Designing a minibinder against a Megamonas gp53-like protein

The target was a gp53-like domain-containing protein from Megamonas, and the sequence used may represent just one domain of it. Its site consisted mainly of beta strands rich in aromatic and aliphatic side chains, along with some helix and loop residues.

Target sequence: MRHRTTFIHSSSGNNLGEFNYNEKGYYWKLPNGLIFQWGYIKAEHGAGHGTDYVEFPISFTNKAIMGTGNVSNSTTGLDYNSGGVDNLTTKGMKISCDNPGAYWLAIGN

The starting binder had 86 residues and four helices: EDAAEALVAFMESPEGKEAFKRMVKRTLQQFGPELSEEFVEEAVALIIAMMKLMGLLEEEDEEKDEEIEELVEEIEEYKEKIQKLL

This is the structural model for those sequences.
């Protein structure tokens, strides 16, 4: 039997918060209030470079502090320039993306 | 799902792991020096291990039970180290 939420609480007596995922990606809520969120988003535009909206797996409680992305057709690294970010909010961000998609990361509280 | 498998494969590769560490490190620089490079190393290791564990549990393959138990032990070690760094 698989239980996504039960899995988060399977650790020993000391809990580093909640680690889980859903269809939008992964998240880790640390005990100090920091939240890491990350995933992969497929390009939803036509051929070539465009922008795509990342909806975060969960909303940040206070604010999204930093977001970044890296188009998946680049193997040289994760770079703000290749995955530019706009409209960073507690619920999501707009990223530059190219086919087939991009890896993304957002951190906040 | 295909996106989750791609993300795990990317992060397990040497190139992907270093790229993800750089993303985390650059993002955390906004919080000042209190989050150490050791924290970044352990946090990335925990993230990768947790994603692998979630994938293994999703497979529901009893032949993987021993691998799952080993990964759980690894994860607890990472958590212990991170807790000391916070």
């Amino acid at each position: 039997m698989r239980h996504r939420t039960t899995f988060i609480h399977s650790s020993s007596g000391n809990n580093l918060g909640e680690f889980n995922y859903n269809e939008k990606g992964y998240y880790w809520k640390l005990p100090n209030g920091l939240i890491f969120q990350w995933g992969y988003i497929k390009a939803e535009h036509g051929a070539g470079h465009g922008t795509d909206y990342v909806e975060f797996p969960i909303s940040f409680t206070n604010k999204a502090i930093m977001g970044t992305g890296n188009v998946s057709n680049s193997t040289t690294g994760l770079d703000y320039n290749s995955g530019g970010v706009d409209n960073l909010t507690t619920k999501g961000m707009k990223i530059s993306c190219d086919n087939p998609g991009a890896y993304w990361l957002a951190i906040g509280n | 799902e295909d996106a989750a498998e791609a993300l795990v494969a990317f992060m397990e590769s040497p190139e992907g792991k270093e790229a993800f560490k750089r993303m985390v490190k650059r993002t955390l620089q906004q919080f000042g020096p209190e989050l150490s490079e050791e924290f970044v190393e352990e946090a990335v290791a925990l993230i990768i291990a947790m994603m692998k564990l979630m994938g293994l549990l999703e497979e529901e393959d009893e032949e993987k039970d021993e691998e799952i138990e080993e990964l759980v032990e690894e994860i607890e070690e990472y958590k212990e180290k991170i807790q000391k760094l916070l």

Every structure and every effect on binding described here was computed rather than measured. Each candidate carried one or two swaps in the binder and was compared with the template, meaning the best design up to that point.

The first candidate, F10L+M50I, ranked worse than the starting design. Binder Phe10 had rested on target Leu78 and Tyr103, and binder Met50 on target Phe7 and Phe19. The candidate could not be placed reliably on the target, so its contacts were unknown. Losing a ring or replacing a flexible chain with a branched one may have spoiled the fit.

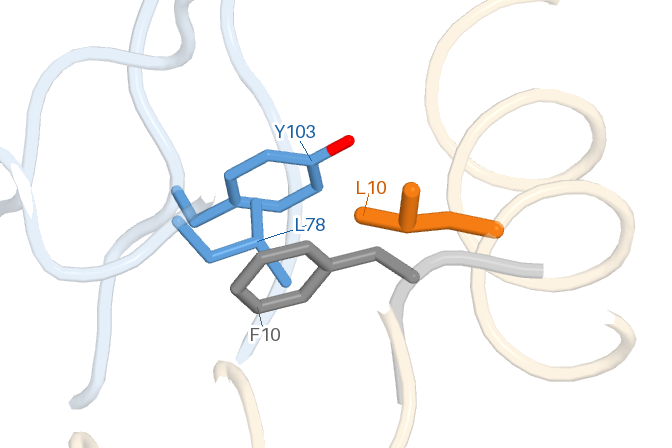
F10L beside target Leu78 and Tyr103, with the old side chain in gray, the new one in orange and target residues in blue. The close-ups each come from a single predicted structure, whose polar contacts are dashed; the text follows the consensus of the predictions, so the two can differ.

F31L, in helix 2, was predicted to be helpful and became the template. Phenylalanine had touched target Leu34, Ile65 and Ile107, whereas leucine kept Leu34 and Ile65. Since no contact was added, the smaller side chain may simply have suited the shape of this aliphatic patch.

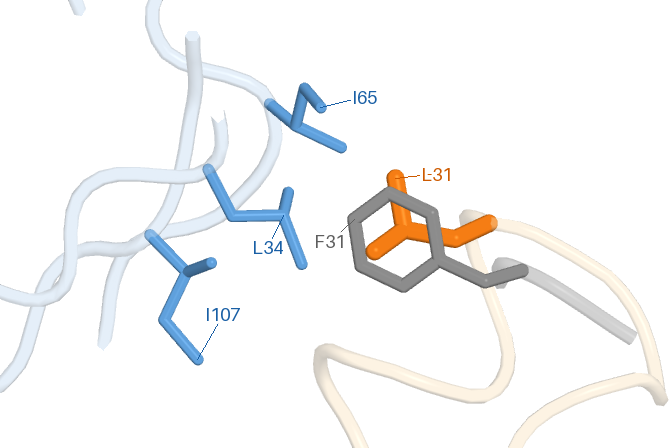
F31L with target Leu34, Ile65 and Ile107.

L46F+E76R was computed to be favorable, and both swaps were carried forward. In helix 3, binder Leu46 had reached only target Trp28, but phenylalanine also met Leu16 and Phe19. Binder Glu76 had grazed target Ser11 and Ser12, and arginine found no lasting partner. Broader packing by the ring was the likelier cause, though it was not tested alone.

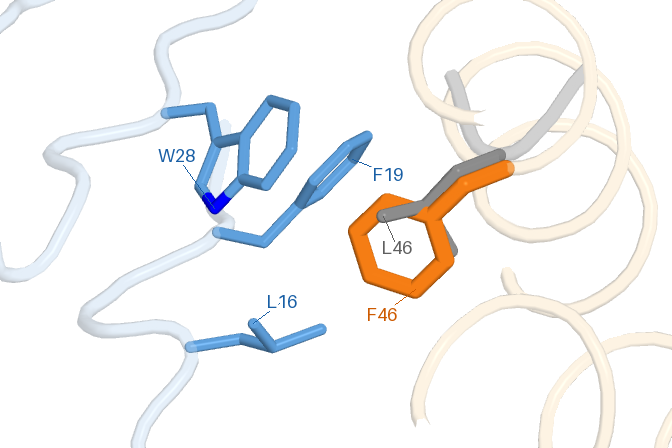
L46F with target Leu16, Phe19 and Trp28.

I47M+R76E ranked better and became the template, restoring the original glutamate. Binder Met47 kept isoleucine's contacts with target Trp28 and Trp38 but not Phe19, while position 76 stayed out of steady contact. Elsewhere, binder Met11 gained target Trp38, and binder Lys79 lost a hydrogen bond to the backbone of target Ser11. Unbranched methionine may have settled more easily against the tryptophans, but the charge reversal could also have contributed.

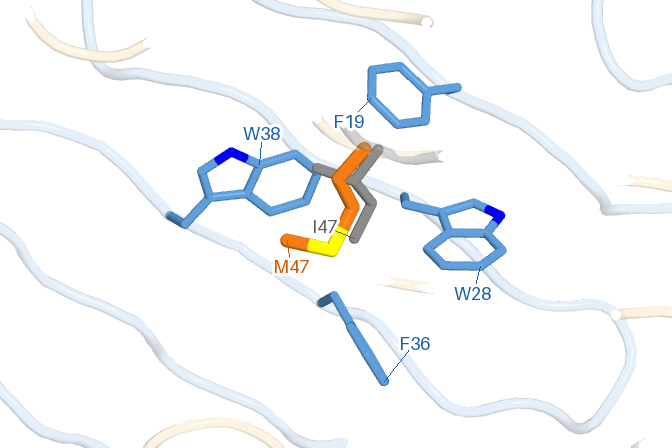
I47M among target Phe19, Trp28, Phe36 and Trp38.

A43Y+Q83N was predicted to bind far more weakly. Binder Ala43 had sat against target Trp28, and binder Gln83 against target Leu16. No dependable arrangement of the new complex emerged. One plausible reading was that tyrosine could not fit where a methyl group had met the tryptophan, although shortening residue 83 may have mattered too.

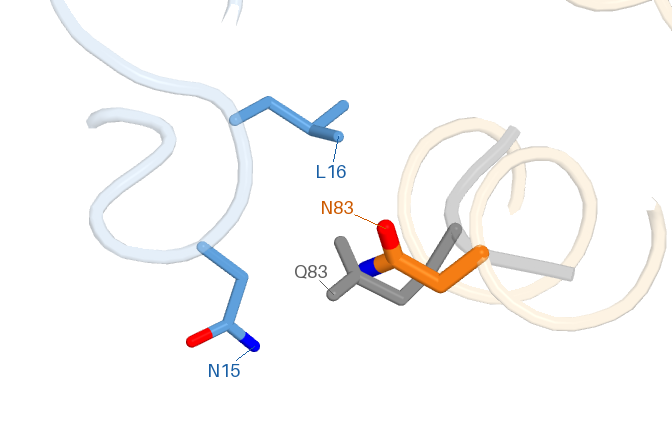
Q83N near target Asn15 and Leu16, with the candidate laid onto the template's pose.

R26H+L35R was expected to hurt and was dropped. Binder residue 26 stayed on target Met66, and loop residue 35 still only brushed target Asn32 and Leu34. Farther away, binder Met11 and Phe39 lost target Trp38 and Leu30, respectively, while binder Leu57 gained target Arg4 and binder Lys79 regained its hydrogen bond. The lost hydrophobic packing may have outweighed those gains.

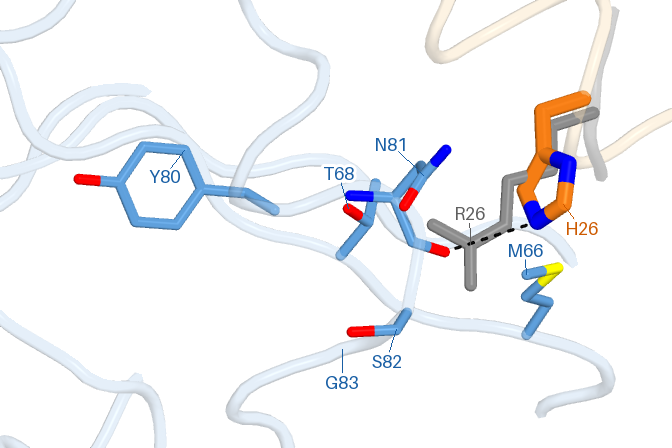
R26H with nearby target residues including Met66, Thr68 and Tyr80.

A3M+E76D was predicted to be harmless, with no gain to justify a new template. Binder Ala3 had scarcely reached target Tyr40, whereas methionine lay against Tyr40 and Lys42. Neither acidic residue at binder position 76 held a steady contact. Extra contact did not automatically improve the ranking.

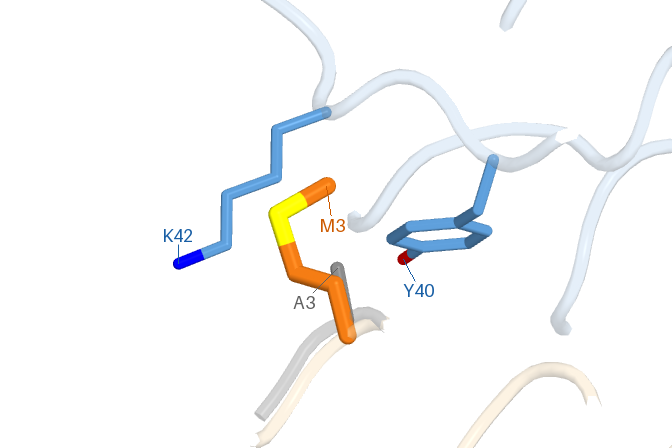
A3M with target Tyr40 and Lys42.

A4M+R22F ranked about the same and was not kept. Methionine at binder position 4 turned a glancing contact with target Tyr26 into fuller packing. Position 22 engaged the target as neither arginine nor phenylalanine, so the added ring had no partner there.

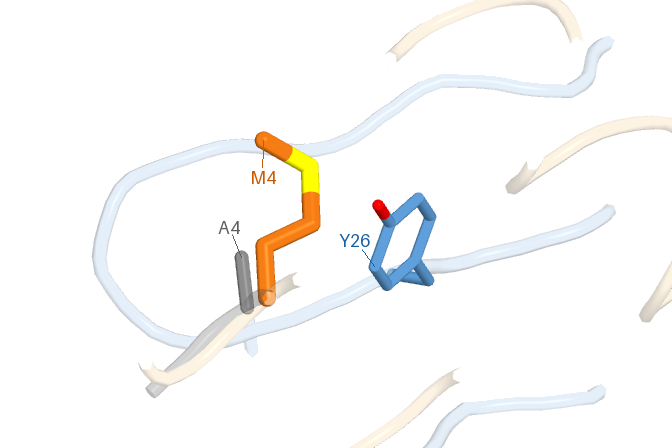
A4M beside target Tyr26.

M11L+L57I was computed to be unfavorable. Binder Met11 had reached target Trp38, but leucine made no stable contact. Binder residue 57 touched target Ile8 in both forms. This suggested that methionine's longer reach was useful, although the two swaps were not separated.

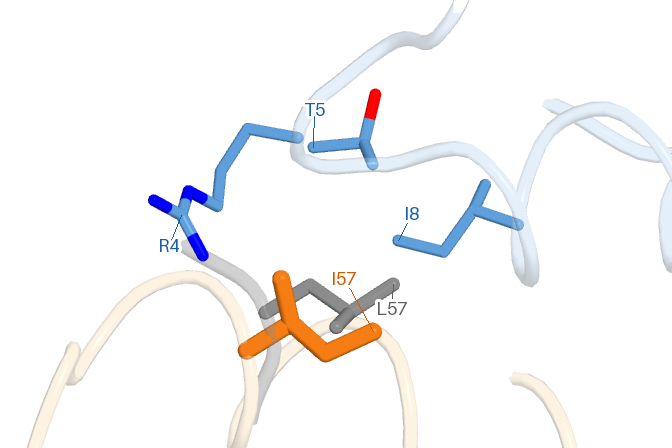
L57I with target Arg4, Thr5 and Ile8.

M11Y+M50F was predicted to be harmful. Binder residue 11 traded target Trp38 for Tyr103, and residue 50 added target Asn20 and Tyr26 to its contact with Phe19. Meanwhile, binder Phe46 lost target Leu16 and binder Met54 lost target Phe19. The bulky rings may have made their contacts at the expense of neighboring side chains.

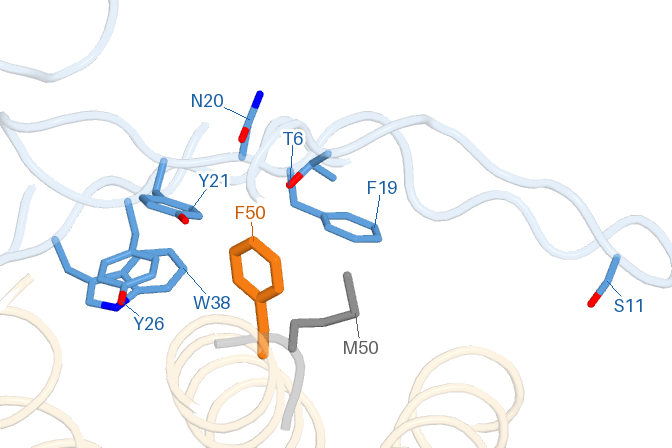
M50F amid target residues including Phe19, Asn20, Tyr21 and Tyr26.

Q30R was computed to be neutral, and the template stood. Arginine lay against target Met66 as glutamine had, probably using the hydrocarbon part of its chain. Binder Met11 lost target Trp38 here without an evident penalty, which cautioned against blaming earlier setbacks on that contact alone.

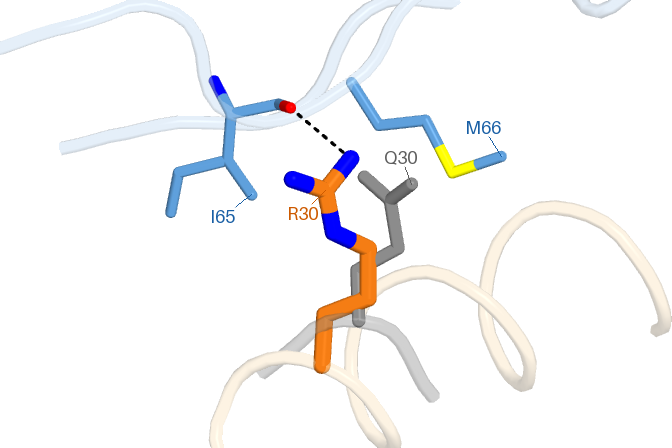
Q30R with target Ile65 and Met66.

F20L+M23L was predicted to bind more weakly. Binder Phe20 had nestled against target Trp38 and Tyr103, while leucine merely skimmed target Leu78. Binder residue 23 kept target Thr68 and Leu105. The contacts therefore pointed to the loss of aromatic packing at position 20.

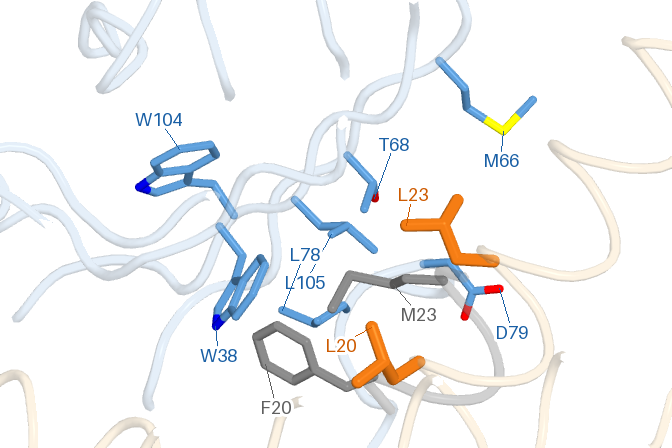
F20L and M23L with target residues including Trp38, Thr68, Leu78 and Leu105.

M50I+L56D ranked far worse. Binder residue 50 still touched target Phe19, and residue 56 had no steady target partner before or after. However, binder Met11, Arg26 and Met47 lost target Trp38, Met66 and Trp28, respectively. Losses across three helices suggested a shift of the bundle, perhaps from beta branching at position 50 or from a charge replacing leucine at position 56.

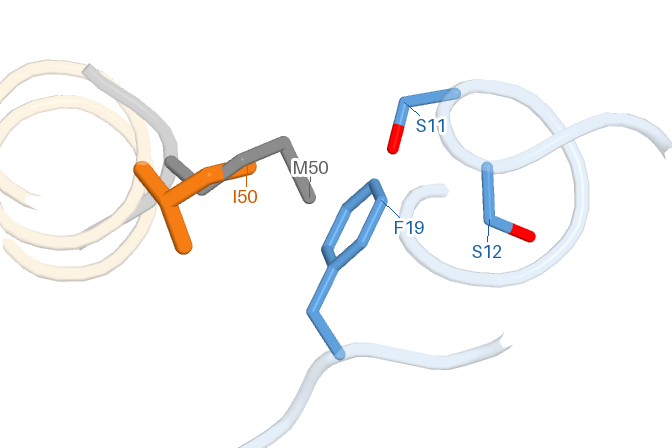
M50I with target Ser11, Ser12 and Phe19.

K79F+I82L, in helix 4, was expected to hurt greatly. Binder residue 79 kept target Leu16 and added Asn15, while residue 82 kept target Leu16 and Trp28. Binder Phe39 lost target Leu30, but these modest changes did not explain so large a drop.

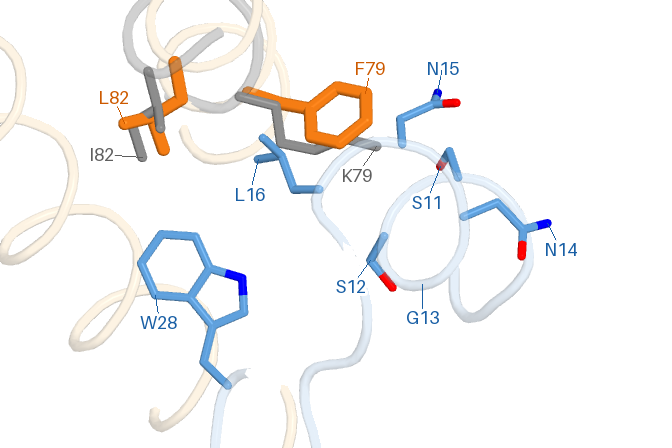
K79F and I82L with target residues including Asn15, Leu16 and Trp28.

V24I+F46Y was predicted to bind more tightly and became the template. Binder Val24 had touched target Phe36, and the slightly larger isoleucine also reached Ile107. Binder Tyr46 retained the ring's contacts with target Leu16, Phe19 and Trp28. In addition, binder Leu57 gained target Arg4 and binder Gln83 gained target Asn15. Fuller packing at position 24, the new hydroxyl at position 46, or both could have been responsible.

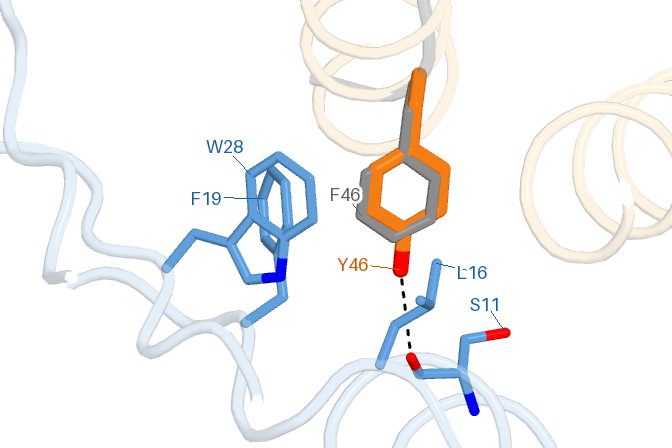
F46Y with target Ser11, Leu16, Phe19 and Trp28.

M23L+Q30R ranked about level with this template and was not adopted. Binder Leu23 kept target Thr68 and Leu105 and added Met66, Gly67 and Ile107. Where binder Gln30 had made only faint contact, arginine leaned on target Met66 and hydrogen-bonded to the backbone of Ile65. These richer contacts brought no predicted benefit, but the tolerance of M23L strengthened the inference that F20L had caused the earlier setback.

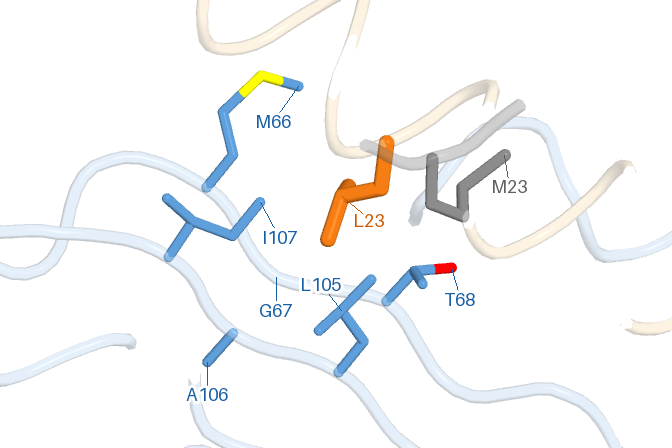
M23L with target residues including Met66, Gly67, Thr68, Leu105 and Ile107.

M51S was computed to be unfavorable. Binder Met51 had spanned target Tyr26 and Trp38, whereas serine reached only Tyr26. Binder Met47 also lost target Phe19, which it touched in this template, while binder Ala3 and Lys79 gained target Tyr40 and Asn14, respectively. A small polar side chain probably left the aromatic surface poorly covered.

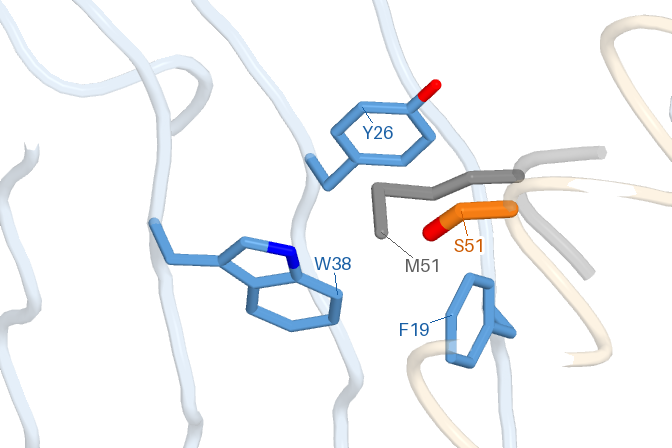
M51S with target Phe19, Tyr26 and Trp38.

The best design overall was the V24I+F46Y candidate, which differed from the start by V24I+F31L+L46Y+I47M. It ranked far better than the starting design, and its interface was predicted with confidence.

Final sequence: EDAAEALVAFMESPEGKEAFKRMIKRTLQQLGPELSEEFVEEAVAYMIAMMKLMGLLEEEDEEKDEEIEELVEEIEEYKEKIQKLL

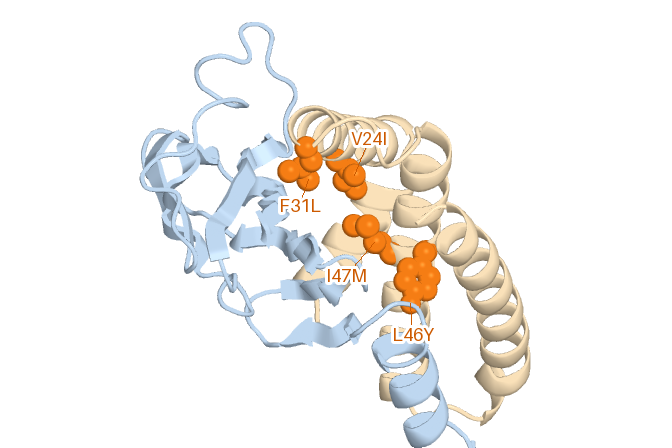
The final complex, with the target in pale blue, the binder in pale orange and side chains that differ from the start as orange spheres.

The predictions favored a binder that covered the target's strands with closely fitted hydrophobic side chains. On binder helix 3, that meant an aromatic ring at position 46 against target Leu16, Phe19 and Trp28, methionines at 47, 50 and 51 over the target's aromatic cluster, and probably a small residue at 43. Binder Phe20 and Met11 added cover for target Trp38. On the aliphatic patch of target Leu34, Ile65 and Ile107, they favored binder Leu31 and possibly Ile24. Binder Glu58 and Lys79 supplied hydrogen bonds to target Tyr21 and the backbone of Ser10.

The predictions argued against serine at binder position 51 and, less directly because the swaps came in pairs, against bulk at 43, removing the ring at 20, putting branched or aromatic residues at 11 or 50, adding a charge at 56, or combining Phe79 with Leu82. Added contacts at positions 3, 4, 23 and 30 brought no computed gain, so the fit on the central hydrophobic surface appeared to matter more than the sheer extent of contact.